# Substitutions in a minibinder against a Cetobacterium acetyltransferase

The target is [ribosomal protein bS18]-alanine N-acetyltransferase from Cetobacterium.

Target sequence: MQVERLKELDVLVIEELAELEKEIFHESYYSIDTLKDMVKSKEYKIFIIKQEVIQGYLILHDSYDVFEIMKIAVREEFRKRGIAGKLIQTYFTLEEKNLLLEVRESNIIAQKFYKKLKFEVIGKRKNYYPNGETAILMLLEIN

Starting binder sequence: DDDRIRREIRRELRELQEELRELLEQADPRLRERVRELIEELRYFIRRFYDYGGDPRRNQRELERLKDRVREAAREIRRDR

All structures and binding outcomes described here are computational predictions, not measurements.

## Round 1: R36P and Y52R

With R36P and Y52R applied to helix 2, predicted binding is reduced relative to the starting design, which serves as the template until a variant improves on it. P36 loses the salt bridge to target D65, and proline may also strain the helix. R52 trades packing against target Y129 and P130 for a hydrogen bond to the Y128 backbone. Binder R14 also loses its salt bridge to target D37. Either substitution could be responsible, and neither is kept.

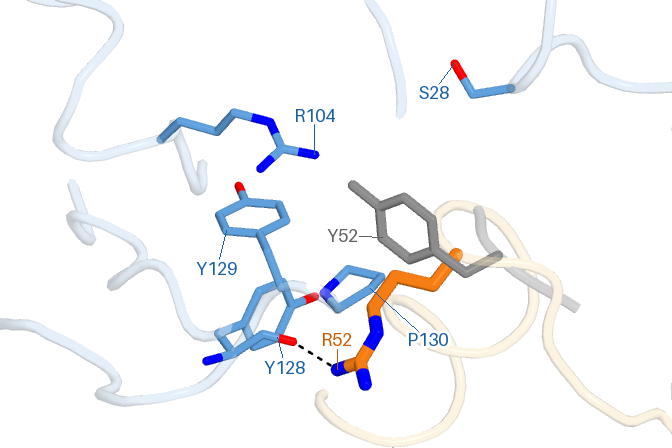
Y52R near target Y128, Y129 and P130, with the old side chain in gray, the new one in orange and target residues in blue. The close-ups each come from a single predicted structure, whose polar contacts are dashed; only those that persist from model to model count as bonds in the text.

## Round 2: E40G

The helix 2 variant E40G roughly matches the template in predicted affinity. The salt bridge from E40 to target R125 shrinks to a glancing contact, while binder R43 gains packing against target V66. The ion pair therefore seems dispensable, or its loss is offset. The template retains E40.

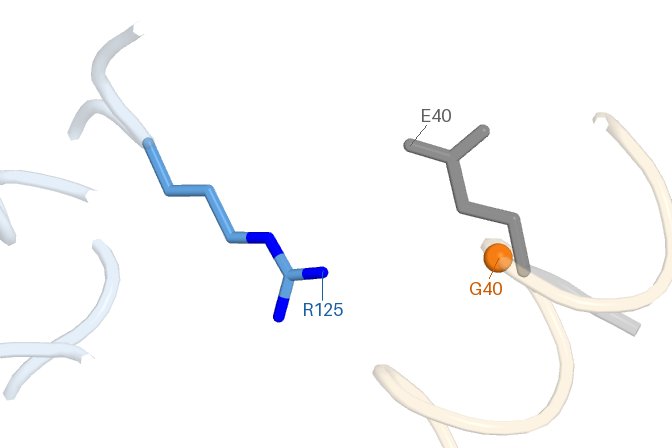
E40G beside target R125.

## Round 3: D51Y

With D51Y, computed binding comes out far weaker than for the template. D51, on helix 2, hydrogen-bonds to target Y30, whereas the variant cannot be placed reliably on the target. Tyrosine may be too long to reproduce that bond, and D51 stays.

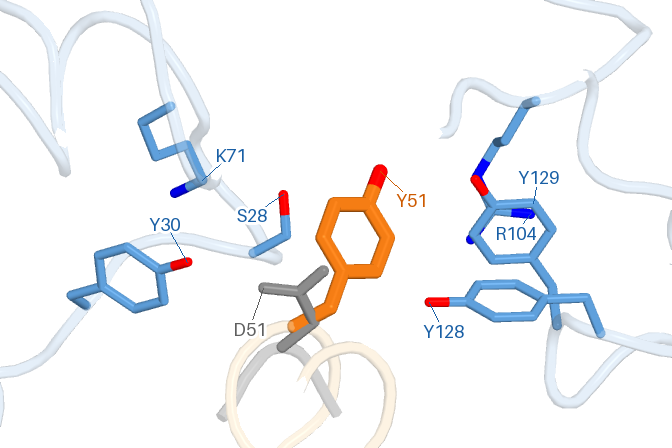
D51Y among target Y30, K71, R104 and Y128.

## Round 4: D51P

Compared with the template, the D51P variant is predicted to bind far worse. No dependable bound arrangement emerges. Proline has no side-chain group to bond with target Y30 and lacks the amide hydrogen that a regular helix uses, so it could harm both the contact and helix 2. It is discarded.

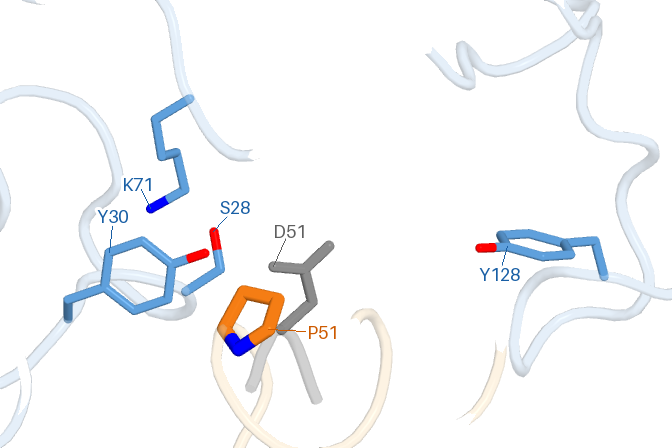
D51P near target S28, Y30, K71 and Y128.

## Round 5: R10Y and D51W

In the presence of R10Y and D51W, modelled binding appears greatly diminished. Bulky aromatics replace both the helix 1 arginine that pairs with target D37 and the aspartate that bonds to target Y30. The variant's position is uncertain, and the two effects cannot be separated. The template is unchanged.

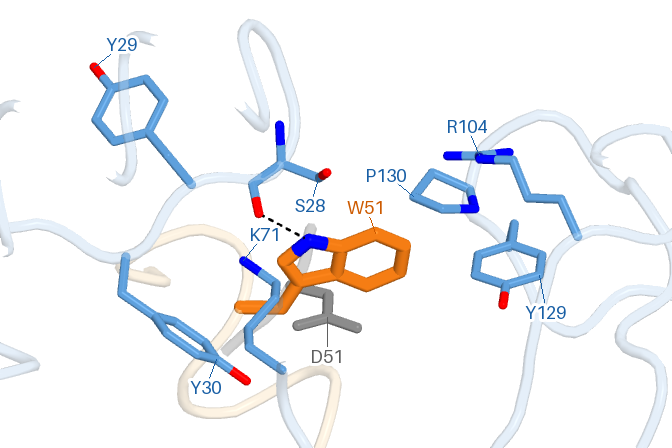
D51W near target Y29, Y30, R104 and Y129.

## Round 6: R21T and I46E

With R21T and I46E applied, binding is expected to fall sharply. In the template, R21 on helix 1 lies against target Y64, and I46 on helix 2 against target H61. Threonine shortens the first side chain, and glutamate puts a charge where a nonpolar group packed. Either could be costly, but there is no trustworthy complex to inspect. Both are dropped.

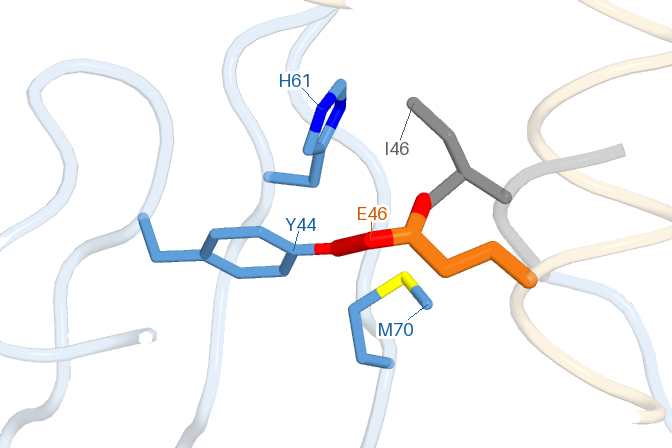
I46E near target Y44, H61 and M70.

## Round 7: Q17L and I46L

The variant carrying Q17L and I46L has far lower predicted affinity than the template. Both original residues meet target H61, Q17 from helix 1 by a hydrogen bond and I46 by packing. Leucine cannot make that bond and branches differently from isoleucine, so the pair may disturb the same patch twice. The new contacts remain undetermined, and neither substitution is retained.

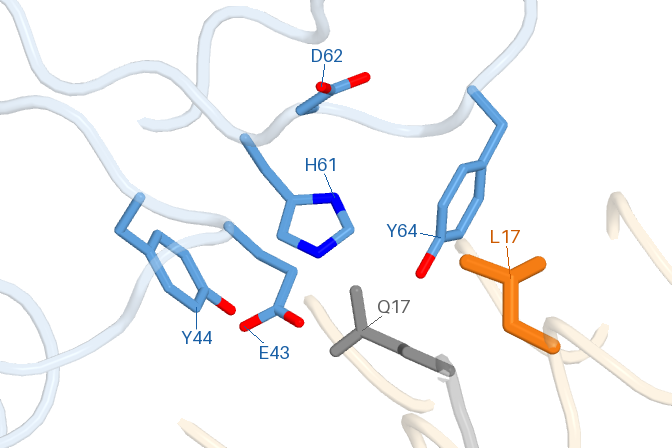
Q17L near target E43, H61, D62 and Y64.

## Round 8: Q17H

With Q17H, computed binding comes out stronger than for the template. H17 gives up the hydrogen bond to target H61 but rests against target E43 and Y64. It also hydrogen-bonds to the backbone of target D62 and, through its own backbone, to Y64. A ring that can both pack and bond plausibly suits this partly polar, partly aromatic site.

Elsewhere, binder R47 gains a hydrogen bond to the backbone of target M70, while binder I46, R48 and Y50 lose some packing. Q17H enters the template.

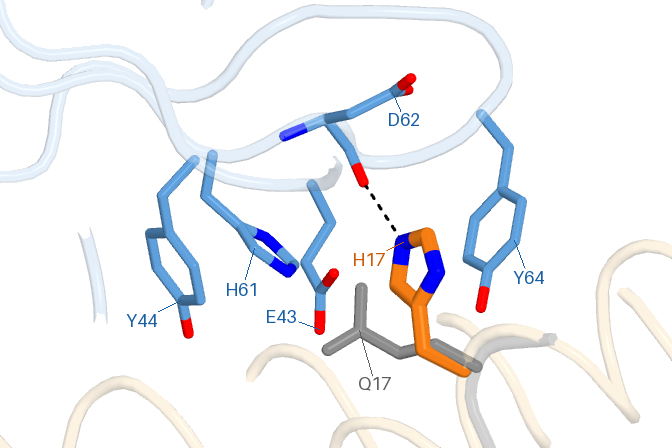
Q17H near target E43, H61, D62 and Y64.

## Round 9: H17L and I39R

Set against the new template, the variant with H17L and I39R is predicted to bind far worse. H17 and the helix 2 residue I39 both contact target Y64. Removing histidine's polar ring while adding a long, charged side chain may disrupt that cluster, although the variant has no well-defined binding mode to confirm this. Neither is carried forward.

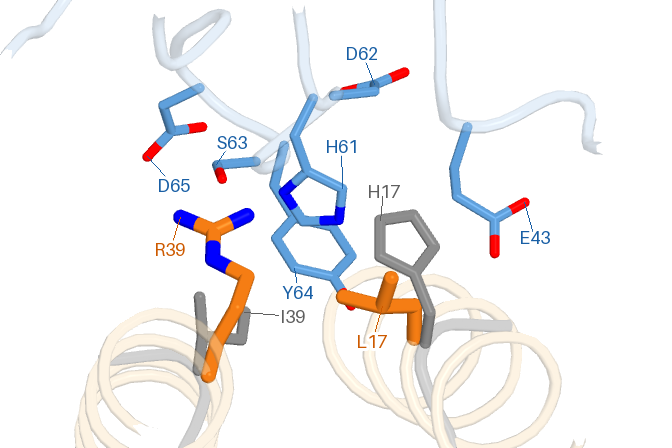
H17L and I39R laid onto the template's pose, near target D62, S63, Y64 and D65.

## Round 10: E18F

In the presence of E18F, modelled binding appears much diminished. E18, on helix 1, forms a salt bridge with target K42, which phenylalanine cannot replace. Lost charge pairing is a possible cause, but the variant's placement is too uncertain to tell. E18 stays.

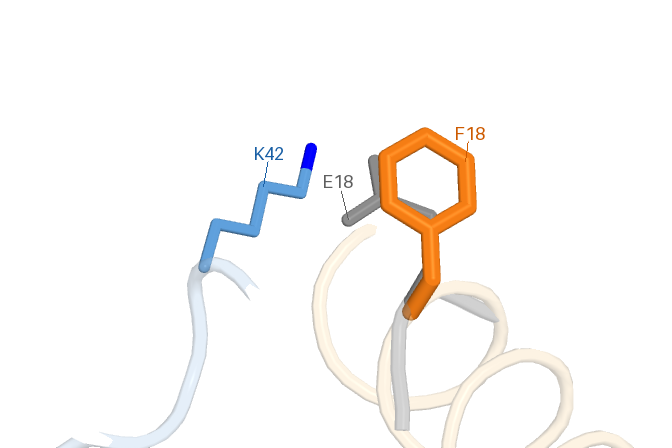
E18F laid onto the template's pose, beside target K42.

## Round 11: H17L

With H17L applied alone, predicted binding is reduced. L17 leans on target S63 in place of histidine's contacts with target E43, D62 and Y64. Binder L24 picks up packing against Y64 as binder I39 loses it. The site appears to reward histidine's flat shape and hydrogen bonding over simple hydrophobicity, and the template keeps H17.

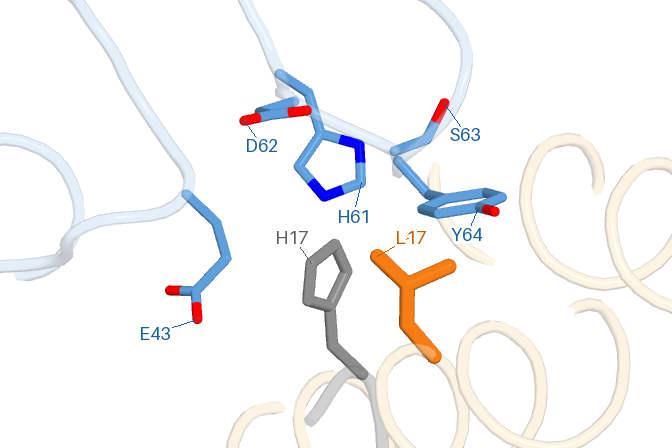
H17L near target E43, D62, S63 and Y64.

## Round 12: H17L and D51H

The variant combining H17L and D51H has lower predicted affinity than the template. L17 again contacts target S63 instead of histidine's partners, which may be enough to explain the decline. H51 preserves the hydrogen bond to target Y30, packs against it and bonds to the backbone of target M70. Keeping the Y30 bond may be why this variant avoids the steep drop seen with other replacements of D51. Neither substitution is adopted.

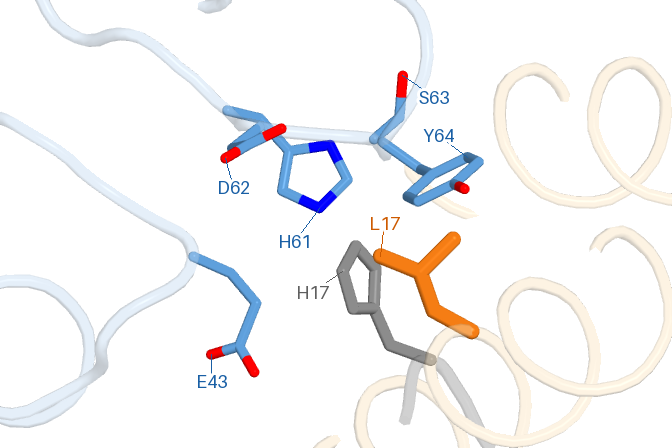
H17L in the double variant, near target H61, D62, S63 and Y64.

## Round 13: R36W

With R36W, computed binding comes out stronger than for the template. By this stage R36 only grazes target D65, whereas W36 lies against both target Y64 and D65. The broad indole ring probably covers this loop better than a flexible arginine does. The gain comes even though binder R47 loses its packing and salt bridge with target E68. R36W joins Q17H in the template.

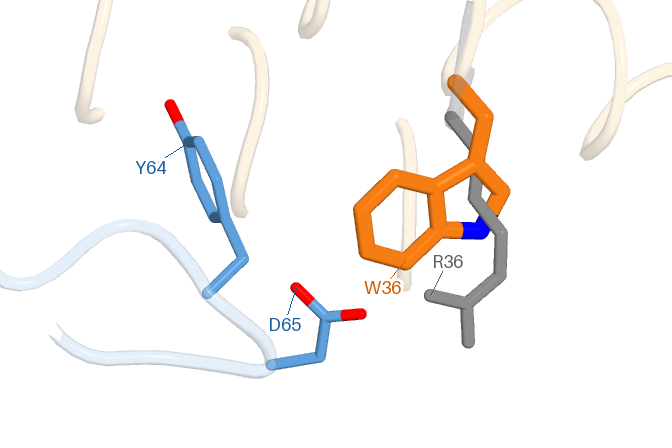
R36W beside target Y64 and D65.

## Round 14: L16F and R21M

Evaluated against the template, the helix 1 variant with L16F and R21M is predicted to bind far worse. L16 has marginal contact with target Y64, and F16 finds no lasting partner. M21 still packs against Y64 and removes a positive charge near target K97, but it forfeits arginine's salt bridge to target D62.

Binder L20 gains contact with target Y64, while binder R43 loses its contacts with target S63 and E68. Lost polar interactions or poor accommodation of phenylalanine could each contribute. Both substitutions are dropped.

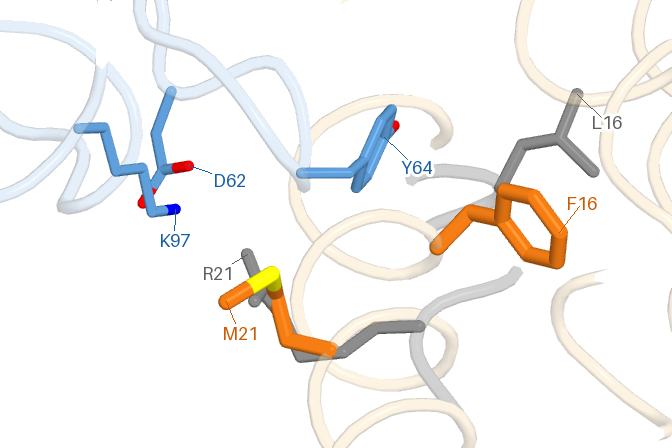
R21M and L16F with target D62, Y64 and K97.

## Round 15: Y44D

In the presence of Y44D on binder helix 2, modelled binding appears diminished. Aspartate exchanges packing against target Y128 for a salt bridge to target R125. Binder Y52 gains a hydrogen bond to the Y128 backbone, but binder D51 loses its bond to target Y30. The new polar contacts apparently do not repay these losses, so the tyrosine stays.

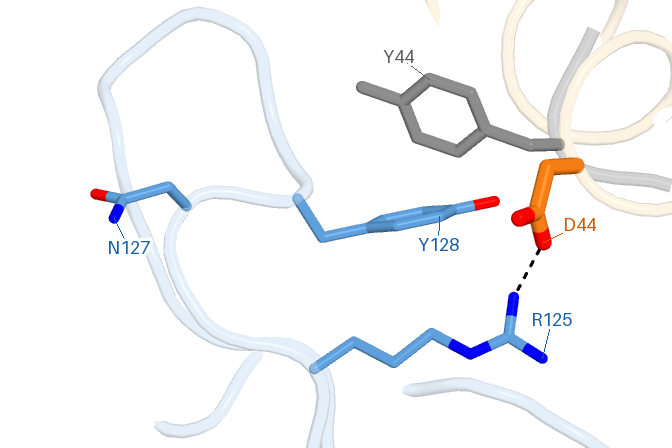
Binder Y44D near target R125, N127 and Y128.

## Round 16: R14G and L42Y

With R14G and L42Y applied, predicted binding is enhanced. On helix 1, G14 gives up most of arginine's contact with target E43. On helix 2, Y42 settles against target Y64, which L42 scarcely reached.

Binder R7 gains a salt bridge to target D33, and binder L20 and I46 gain packing against target Y64 and H61, respectively. Binder R43 loses its hydrogen bond to target S63. Fuller enclosure of Y64 is a plausible explanation, but neither substitution is tested alone. Both enter the template.

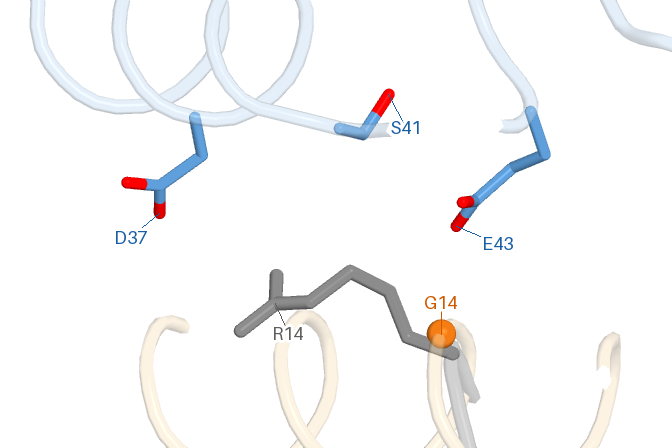
R14G near target D37, S41 and E43.

## Round 17: R10N

The R10N variant has lower predicted affinity than the template. R10 packs against target T34 and D37, hydrogen-bonding to the former and forming a salt bridge with the latter. The shorter, neutral N10 keeps only the packing against D37, and binder R7 loses its salt bridge to target D33. This acidic target helix seems to favor reach and positive charge, and R10 is retained.

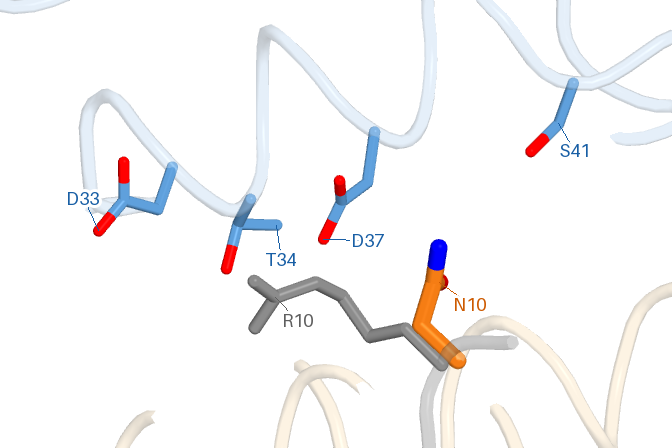
R10N near target D33, T34 and D37.

## Round 18: Y50L

With Y50L on helix 2, computed binding comes out about equal to that of the template. Leucine preserves tyrosine's packing against target Y30, M38 and Y44, but not against T34 or M70. Hydrophobic contact with the shared residues may be sufficient, without a ring or hydroxyl. The template keeps Y50.

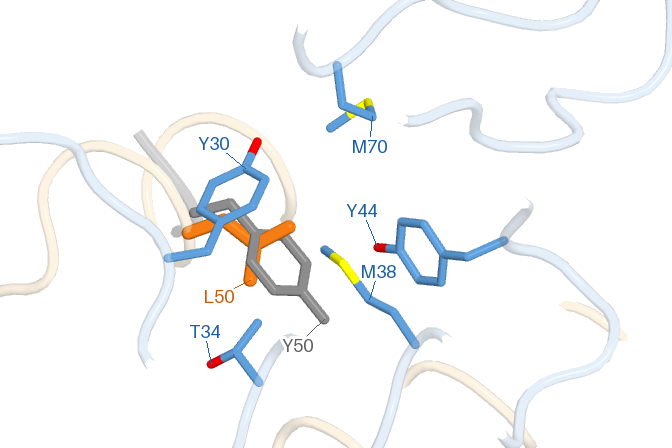
Y50L among target Y30, T34, M38, Y44 and M70.

## Final design: R14G, Q17H, R36W and L42Y

The best design is the template from round 16. It is predicted to bind far better than the starting design, and its interface is modelled with confidence.

Final binder sequence: DDDRIRREIRRELGELHEELRELLEQADPRLRERVWELIEEYRYFIRRFYDYGGDPRRNQRELERLKDRVREAAREIRRDR

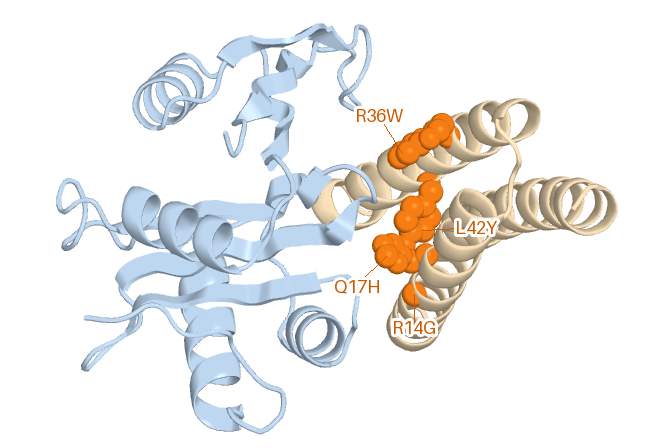
The final complex, with the target in pale blue, the binder in pale orange and the side chains that differ from the start as orange spheres.

The predictions favor a binder that surrounds target Y64 from helices 1 and 2. Histidine at binder position 17 supplies packing and hydrogen bonds, and tryptophan at 36 adds a broad aromatic surface. Binder L20, R21, I39 and Y42 complete the cluster, with Y42 supported only in combination with G14.

Elsewhere, they favor a long, positive side chain at binder position 10 for target D37, an aromatic at 44 for target Y128, and a residue at 51 that can hydrogen-bond to target Y30. Position 50 accepts either tyrosine or leucine, and the salt bridge from position 40 appears optional.

They disfavor leucine at binder position 17, phenylalanine in place of E18, asparagine at 10, aspartate at 44, and tyrosine or proline at 51. Replacing binder R21, I39 or I46 also looks risky, although that evidence comes only from paired substitutions.